A tryptophan on one of the target's strands marked this site, alongside a stretch of sheet bearing arginines and tyrosines and several neighbouring loops. The target was a transcriptional coactivator p15 (PC4) C-terminal domain-containing protein from an unclassified Candidatus Margulisiibacteriota bacterium, possibly just one domain of it.

Target sequence: MSDNQIKEIGFIEKNNKSRYVVTTTEWRNNHYFDIREYYVDDGDEWKPTKKGVRLSVEFLPELMDMLKKVEIDTKVKKE

Starting design, a 75-residue helical minibinder: SEKRRVVEALKRLYREGRESGKKSSDELTEIATEILRGYFSSRQVSFFYINAMSGDVSVEEYELLLEDILEAAEQ

The predicted pose of the binder on its target:
């Protein structure tokens, strides 16, 4: 069967036209993590943009370790 | 099929565009993505876009992406 599946894990609302969306995909026995800006226009459809990155899931443990090191004072940027 | 004809045309567009150097792989992918929206589901188009915009996609890998979305659509 086809394994061309994209799975939306979740998103963060940036504004009413834009989101940061986390997805995973499986393609040809590879598993990928992607975080990417999506936008919506007149068509009601959320579309991916080139502002994002796809990583093999094998790098997720290292990424998560780095994210744990982000200092809490960065939360002041949320308005 | 119409979907098959589109996929073959997009393979050719990418291959020839890469050889000519007149458009970047990102530009070629944006063009292909908009064309695919007319023939494939939003989910399949997003799958294609994300994987094709990874920055390391060879011509062979791009062609395999197109074949894989076509195969999924025909099931």
């Amino acid at each position: 069967m086809s394994d061309n599946q994209i799975k939306e894990i979740g998103f963060i609302e940036k504004n009413n036209k834009s989101r940061y969306v986390v997805t995973t995909t499986e393609w040809r026995n590879n598993h990928y993590f992607d975080i990417r800006e999506y936008y919506v226009d007149d068509g009601d459809e959320w579309k991916p943009t080139k502002k994002g990155v796809r990583l093999s899931v094998e790098f997720l443990p290292e990424l998560m370790d780095m994210l744990k090191k982000v200092e809490i004072d960065t939360k002041v940027k949320k308005e | 099929s119409e979907k098959r004809r589109v996929v073959e045309a997009l393979k050719r567009l990418y291959r020839e565009g890469r050889e000519s150097g007149k458009k970047s792989s990102d530009e070629l992918t944006e063009i292909a993505t908009e064309i695919l929206r007319g023939y494939f589901s939003s989910r399949q188009v997003s799958f294609f876009y994300i994987n094709a915009m990874s920055g390391d996609v060879s011509v062979e890998e791009y062609e395999l992406l197109l074949e894989d979305i076509l195969e999924a659509a025909e099931q």

All structures and binding effects described here came from computational prediction, not from experiments. Each candidate was built on, and compared with, the current lead, initially the starting design. Changed residues always belong to the binder, and the partners they touched belong to the target.

## Candidate 1

Phe47His and Ile50Val both altered helix 3, where Phe47 lay against the target's Asn4, Gln5, Thr25 and Trp27, and Ile50 against Asp34 and Arg54. The pair ranked lower and was dropped. The binder could not be placed reliably, so the idea that it missed the hydrophobic bulk remained an inference.

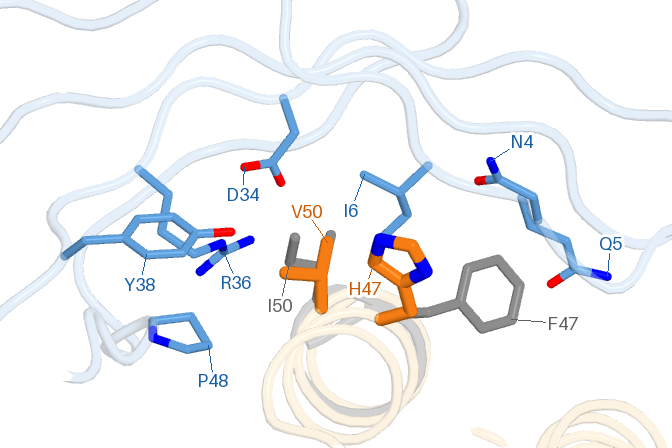
Phe47His and Ile50Val near target Asn4, Gln5, Asp34 and Arg36, with old side chains gray, new ones orange and target residues blue. Each close-up shows one of several predicted models, with close polar atoms joined by dashes; the description keeps to bonds found in a majority of the models.

## Candidate 2

Phe47Thr replaced the same ring, while Ala72Leu enlarged a helix 4 residue that grazed Asn4. Predicted binding was weaker, and neither was kept. Thr47 reached only Ile6, Leu72 met Asp3, and the binder's Asp68 lost its salt bridge to Arg28. Threonine was probably too small to span the ring's patch, though Leu72 may have contributed.

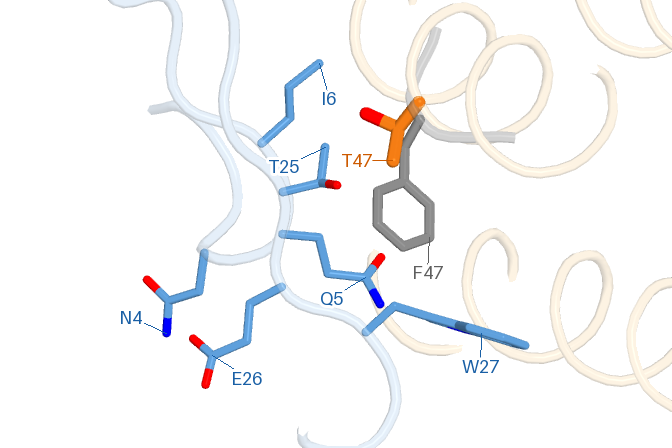
Phe47Thr with target Asn4, Gln5, Ile6, Thr25 and Trp27.

## Candidate 3

Arg43Glu and Tyr49His changed helix 3 residues that gripped target loops. Arg43 hydrogen-bonded to the Ile6 backbone, and Tyr49 lay along Pro48, Thr49 and Lys50, bonding to the Lys50 backbone. The predicted effect was negative, and the lead stayed. The modelled placement was too uncertain to explain why.

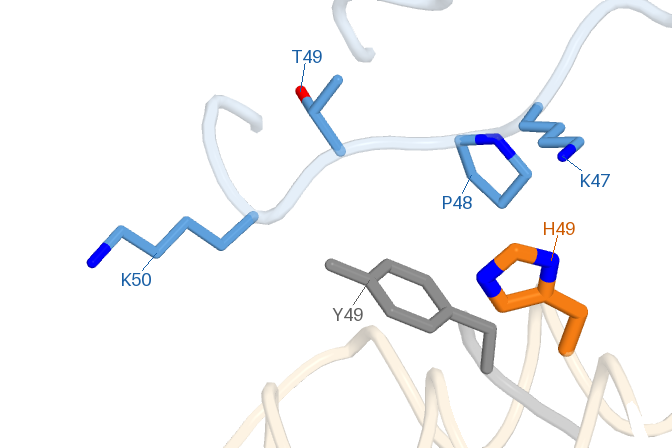
Tyr49His beside target Lys47, Pro48, Thr49 and Lys50.

## Candidate 4

Asn51His replaced a helix 3 residue that hydrogen-bonded to the target's Arg54. Predicted binding was much stronger, and this became the current lead. His51 kept that bond, added one to Thr25 and rested against Trp27 and Tyr32. A polar ring probably suited a spot offering both hydrogen bonds and aromatic surface. The binder's Arg43 also shifted to the backbone of Asp3 and Asn4.

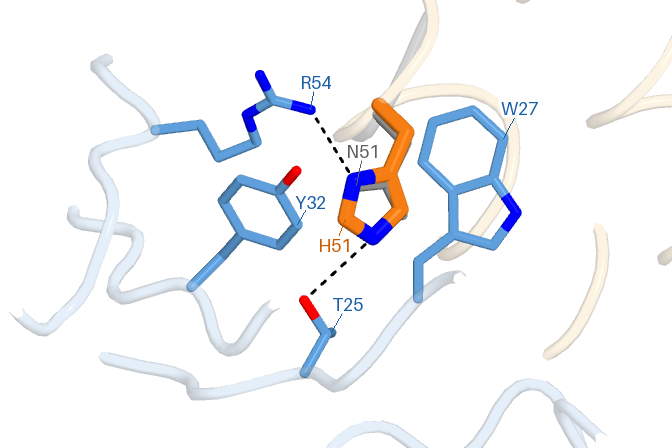
Asn51His among target Thr25, Trp27, Tyr32 and Arg54.

## Candidate 5

Glu30Tyr changed a helix 2 residue that brushed the target's Lys50, and Leu64Asn a helix 4 residue leaning on Arg28. The candidate ranked lower and was set aside. Tyr30 found no lasting partner, and the binder's Met53 lost touch with Lys50. Asn64 still met Arg28, but perhaps covered it less well than leucine.

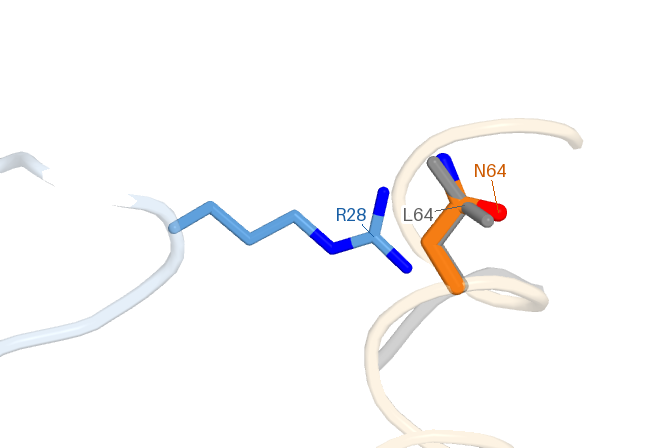
Leu64Asn next to target Arg28.

## Candidate 6

Ile50Lys put a charge where isoleucine had contacted Asp34 and Arg54. The predicted effect was strongly negative, so isoleucine stayed. The lysine hydrogen-bonded to Thr23 and Tyr38 but lay against Arg36. Those bonds probably could not repay the cost of enclosing a positive charge beside an arginine.

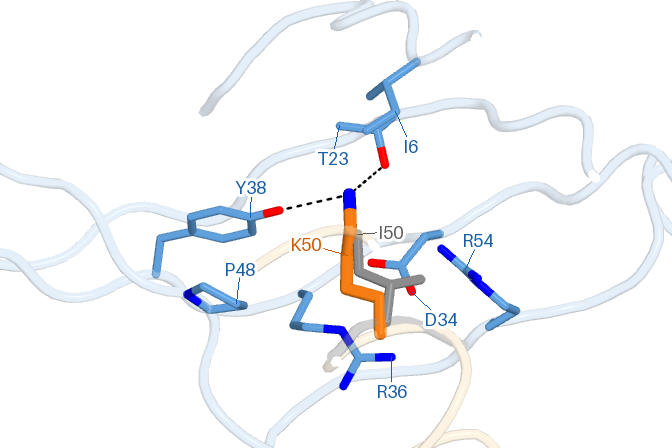
Ile50Lys with target Thr23, Asp34, Arg36, Tyr38 and Arg54.

## Candidate 7

Glu30Arg reversed the charge near the target's Lys50, and Arg43Phe replaced the side chain bonding to the Asp3 and Asn4 backbone. This pair ranked far lower and was discarded. Arg30 had no stable partner, while Phe43 settled on Ile6. Phenylalanine cannot donate those hydrogen bonds, a plausible cause, although Arg30 may have shared the blame.

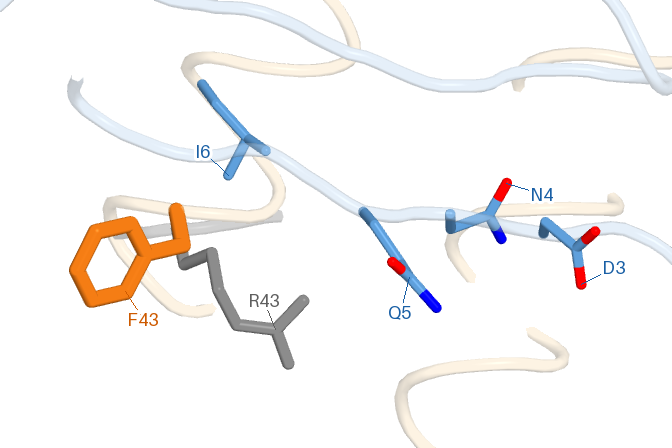
Arg43Phe beside target Asp3, Asn4, Gln5 and Ile6.

## Candidate 8

Ile69Leu reshaped a helix 4 residue touching the target's Asn4. Predicted binding was weaker, leaving the lead unchanged. Leucine only skimmed Asn4, and the binder's Arg43 and Gln44 lost their bonds to that residue. Isoleucine's branching may have supported the loop better.

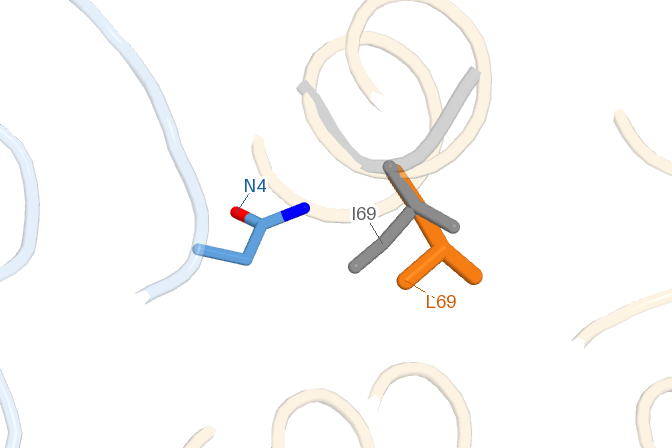
Ile69Leu next to target Asn4.

## Candidate 9

Ser46Ala removed a helix 3 hydroxyl beside Pro48. Asp68Asn neutralised a helix 4 residue that hydrogen-bonded to Trp27 and formed a salt bridge with Arg28. Together they ranked higher and became the current lead. Ala46 still touched Pro48, Asn68 rested on Trp27 without the salt bridge, and the binder's Ile50 gained a backbone bond to Arg54. The contacts did not clearly explain the gain or assign it to either change.

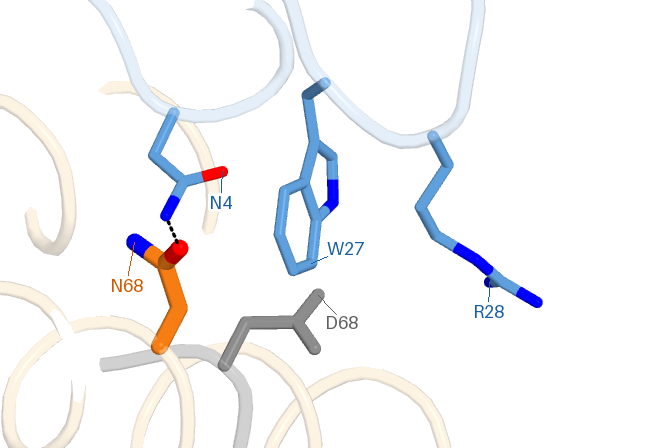
Asp68Asn with target Asn4, Trp27 and Arg28.

## Candidate 10

Ala46Thr enlarged the residue on Pro48, and Ile50Leu reshaped the one on Asp34 and Arg54. The predicted effect was positive, and both were carried forward. Thr46 reached Ile6 and Tyr38 as well as Pro48, while Leu50 moved against Arg36. These neighbours, a helical turn apart, probably filled the surface better, though their contributions could not be separated.

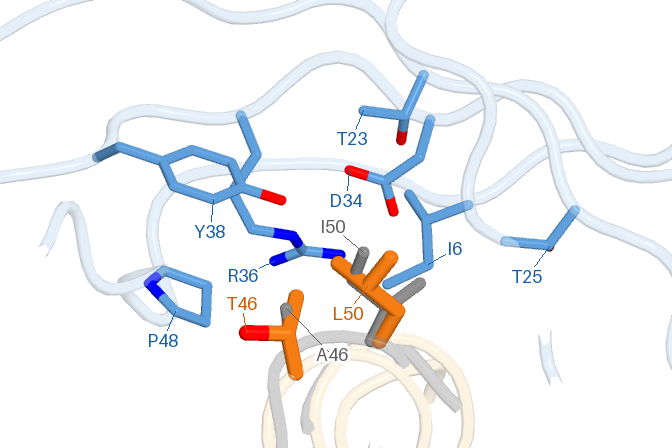
Ile50Leu and Ala46Thr with target Ile6, Arg36, Tyr38 and Pro48.

## Candidate 11

Ser42Asn changed a helix 3 residue hydrogen-bonded to Glu45, and Leu50Glu introduced an acid where leucine met Arg36. Predicted binding was much weaker, and the lead stood. Asn42 kept its bond, but the binder's Arg37 lost its salt bridge to Glu45. Glu50 bonded to Tyr38 yet sat close to Asp34, suggesting that repulsion contributed.

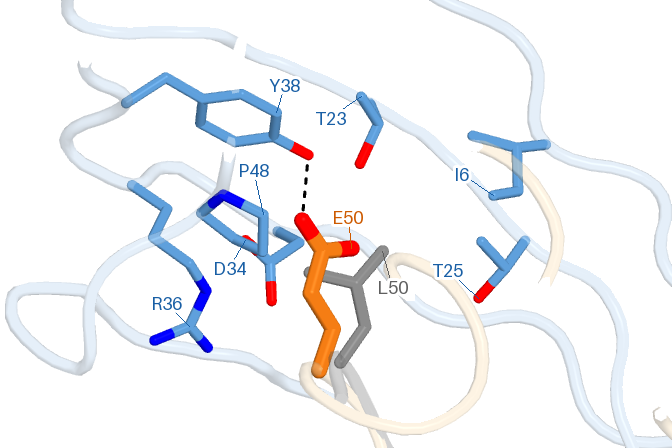
Leu50Glu among target Asp34, Arg36, Tyr38 and Pro48.

## Candidate 12

Arg43Trp replaced the link to the Asp3 and Asn4 backbone, and His51Trp enlarged the ring bonding to Thr25 and Arg54. The candidate ranked far lower and went no further. Trp43 lay on Ile6, and Trp51 against Trp27, Tyr32 and Arg54. Neither kept its predecessor's hydrogen bonds, which extra aromatic surface apparently could not replace.

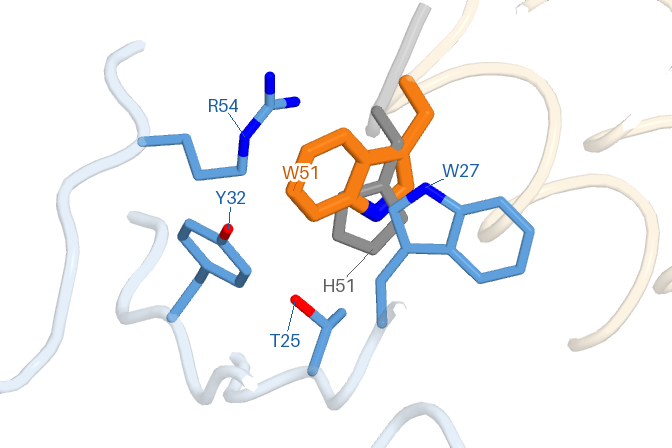
His51Trp among target Thr25, Trp27, Tyr32 and Arg54.

## Candidate 13

Arg37Lys altered a helix 2 residue that formed a salt bridge with Glu45 while lying against Lys47. Leu65Asn altered a helix 4 contact with Trp27. With a strongly negative predicted effect, both were dropped. Lys37 lost the salt bridge but stayed near the like-charged Lys47, and Asn65 offered Trp27 a polar surface. Either could have been costly.

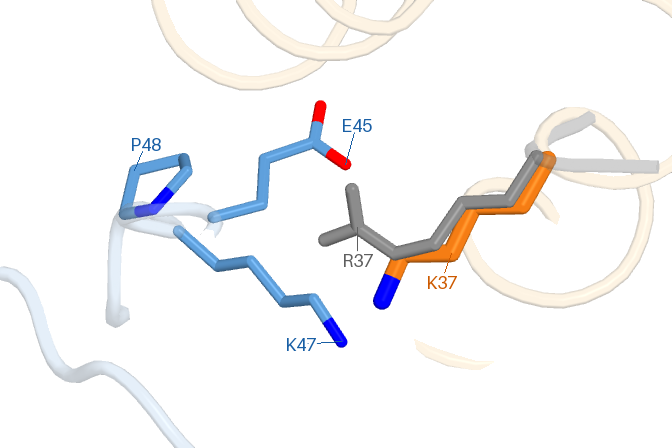
Arg37Lys near target Glu45, Lys47 and Pro48.

## Candidate 14

Arg43Ala truncated the side chain holding Asp3 and Asn4. Glu61Asp shortened a helix 4 residue that hydrogen-bonded to Trp27 and paired with Arg28. Predicted binding was weaker, so the lead remained. Ala43 only grazed Ile6, and Asp61 kept the salt bridge but not the Trp27 bond. Both probably lacked reach.

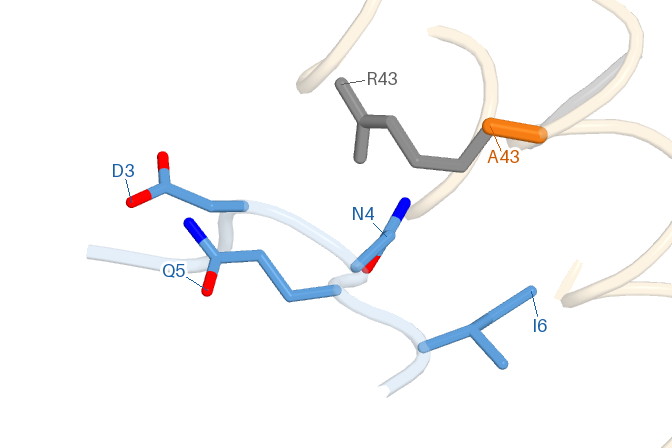
Arg43Ala beside target Asp3, Asn4, Gln5 and Ile6.

## Candidate 15

Leu50Ala cut back the side chain resting on Arg36. It ranked far lower, and leucine was retained. Ala50 made only a backbone bond to Arg54, and the binder's Thr46 lost contact with Pro48. This lone change suggested that the position needed hydrophobic bulk.

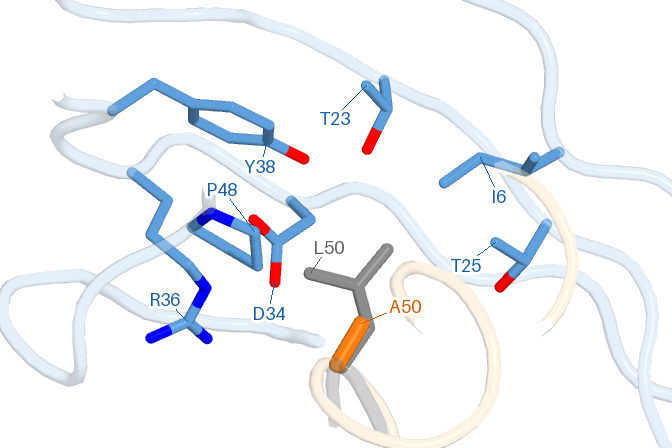
Leu50Ala with target Asp34, Arg36, Tyr38 and Pro48.

## Candidate 16

Leu50Phe enlarged the residue on Arg36, and Leu64Ile reshaped one touching Trp27 and Arg28. Predicted binding was much weaker, and neither was adopted. Ile64 kept its partners, while Phe50 reached Ile6, Thr25, Asp34 and Tyr38. However, the binder's Thr46 lost Pro48 and His51 lost its Arg54 bond. The ring may have crowded its neighbours, though Ile64 was not ruled out.

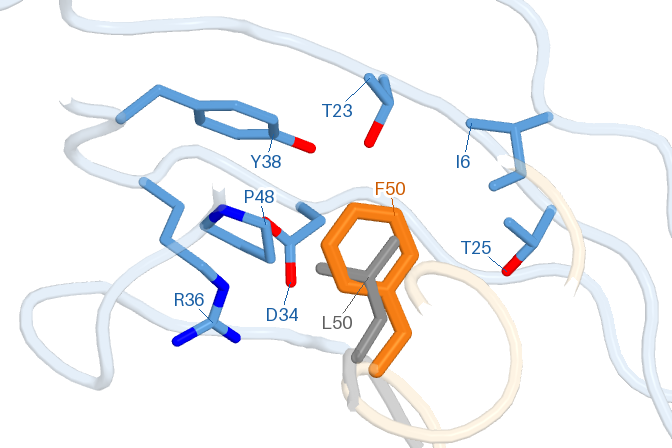
Leu50Phe among target Ile6, Thr25, Asp34 and Tyr38.

## What the target wanted

The best design was candidate 10, which ranked far higher than the start and had a confidently predicted interface. It carried Ser46Thr, Ile50Leu, Asn51His and Asp68Asn.

Final sequence: SEKRRVVEALKRLYREGRESGKKSSDELTEIATEILRGYFSSRQVTFFYLHAMSGDVSVEEYELLLENILEAAEQ

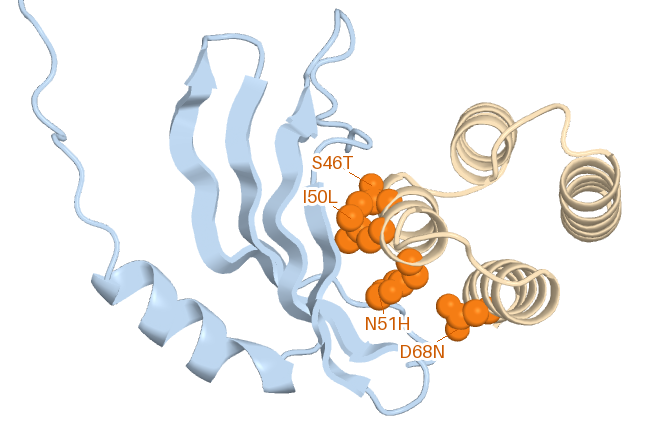
The final complex, with the target pale blue, the binder pale orange and side chains that differ from the start as orange spheres.

Helix 3 carried most of the interface. The predictions most clearly favored histidine at binder position 51, bonding to the target's Thr25 and Arg54 while touching Trp27 and Tyr32. At position 50 they favored a medium aliphatic side chain, leucine, paired with threonine at 46 over Ile6, Tyr38 and Pro48. Isoleucine at 69 was preferred to leucine beside Asn4.

With less certainty, since the evidence came from paired changes, they favored keeping the binder's Phe47 and Tyr49 as aromatic contacts, Arg43 for the target's N-terminal backbone, and Arg37 for Glu45. Around the target's Trp27 and Arg28, they favored Glu61, Leu64, Leu65 and a neutral Asn68.

The predictions argued against lysine or alanine at 50, and probably glutamate or phenylalanine there too. They also disfavored designs that traded the hydrogen bonds of Arg43 or His51 for larger rings.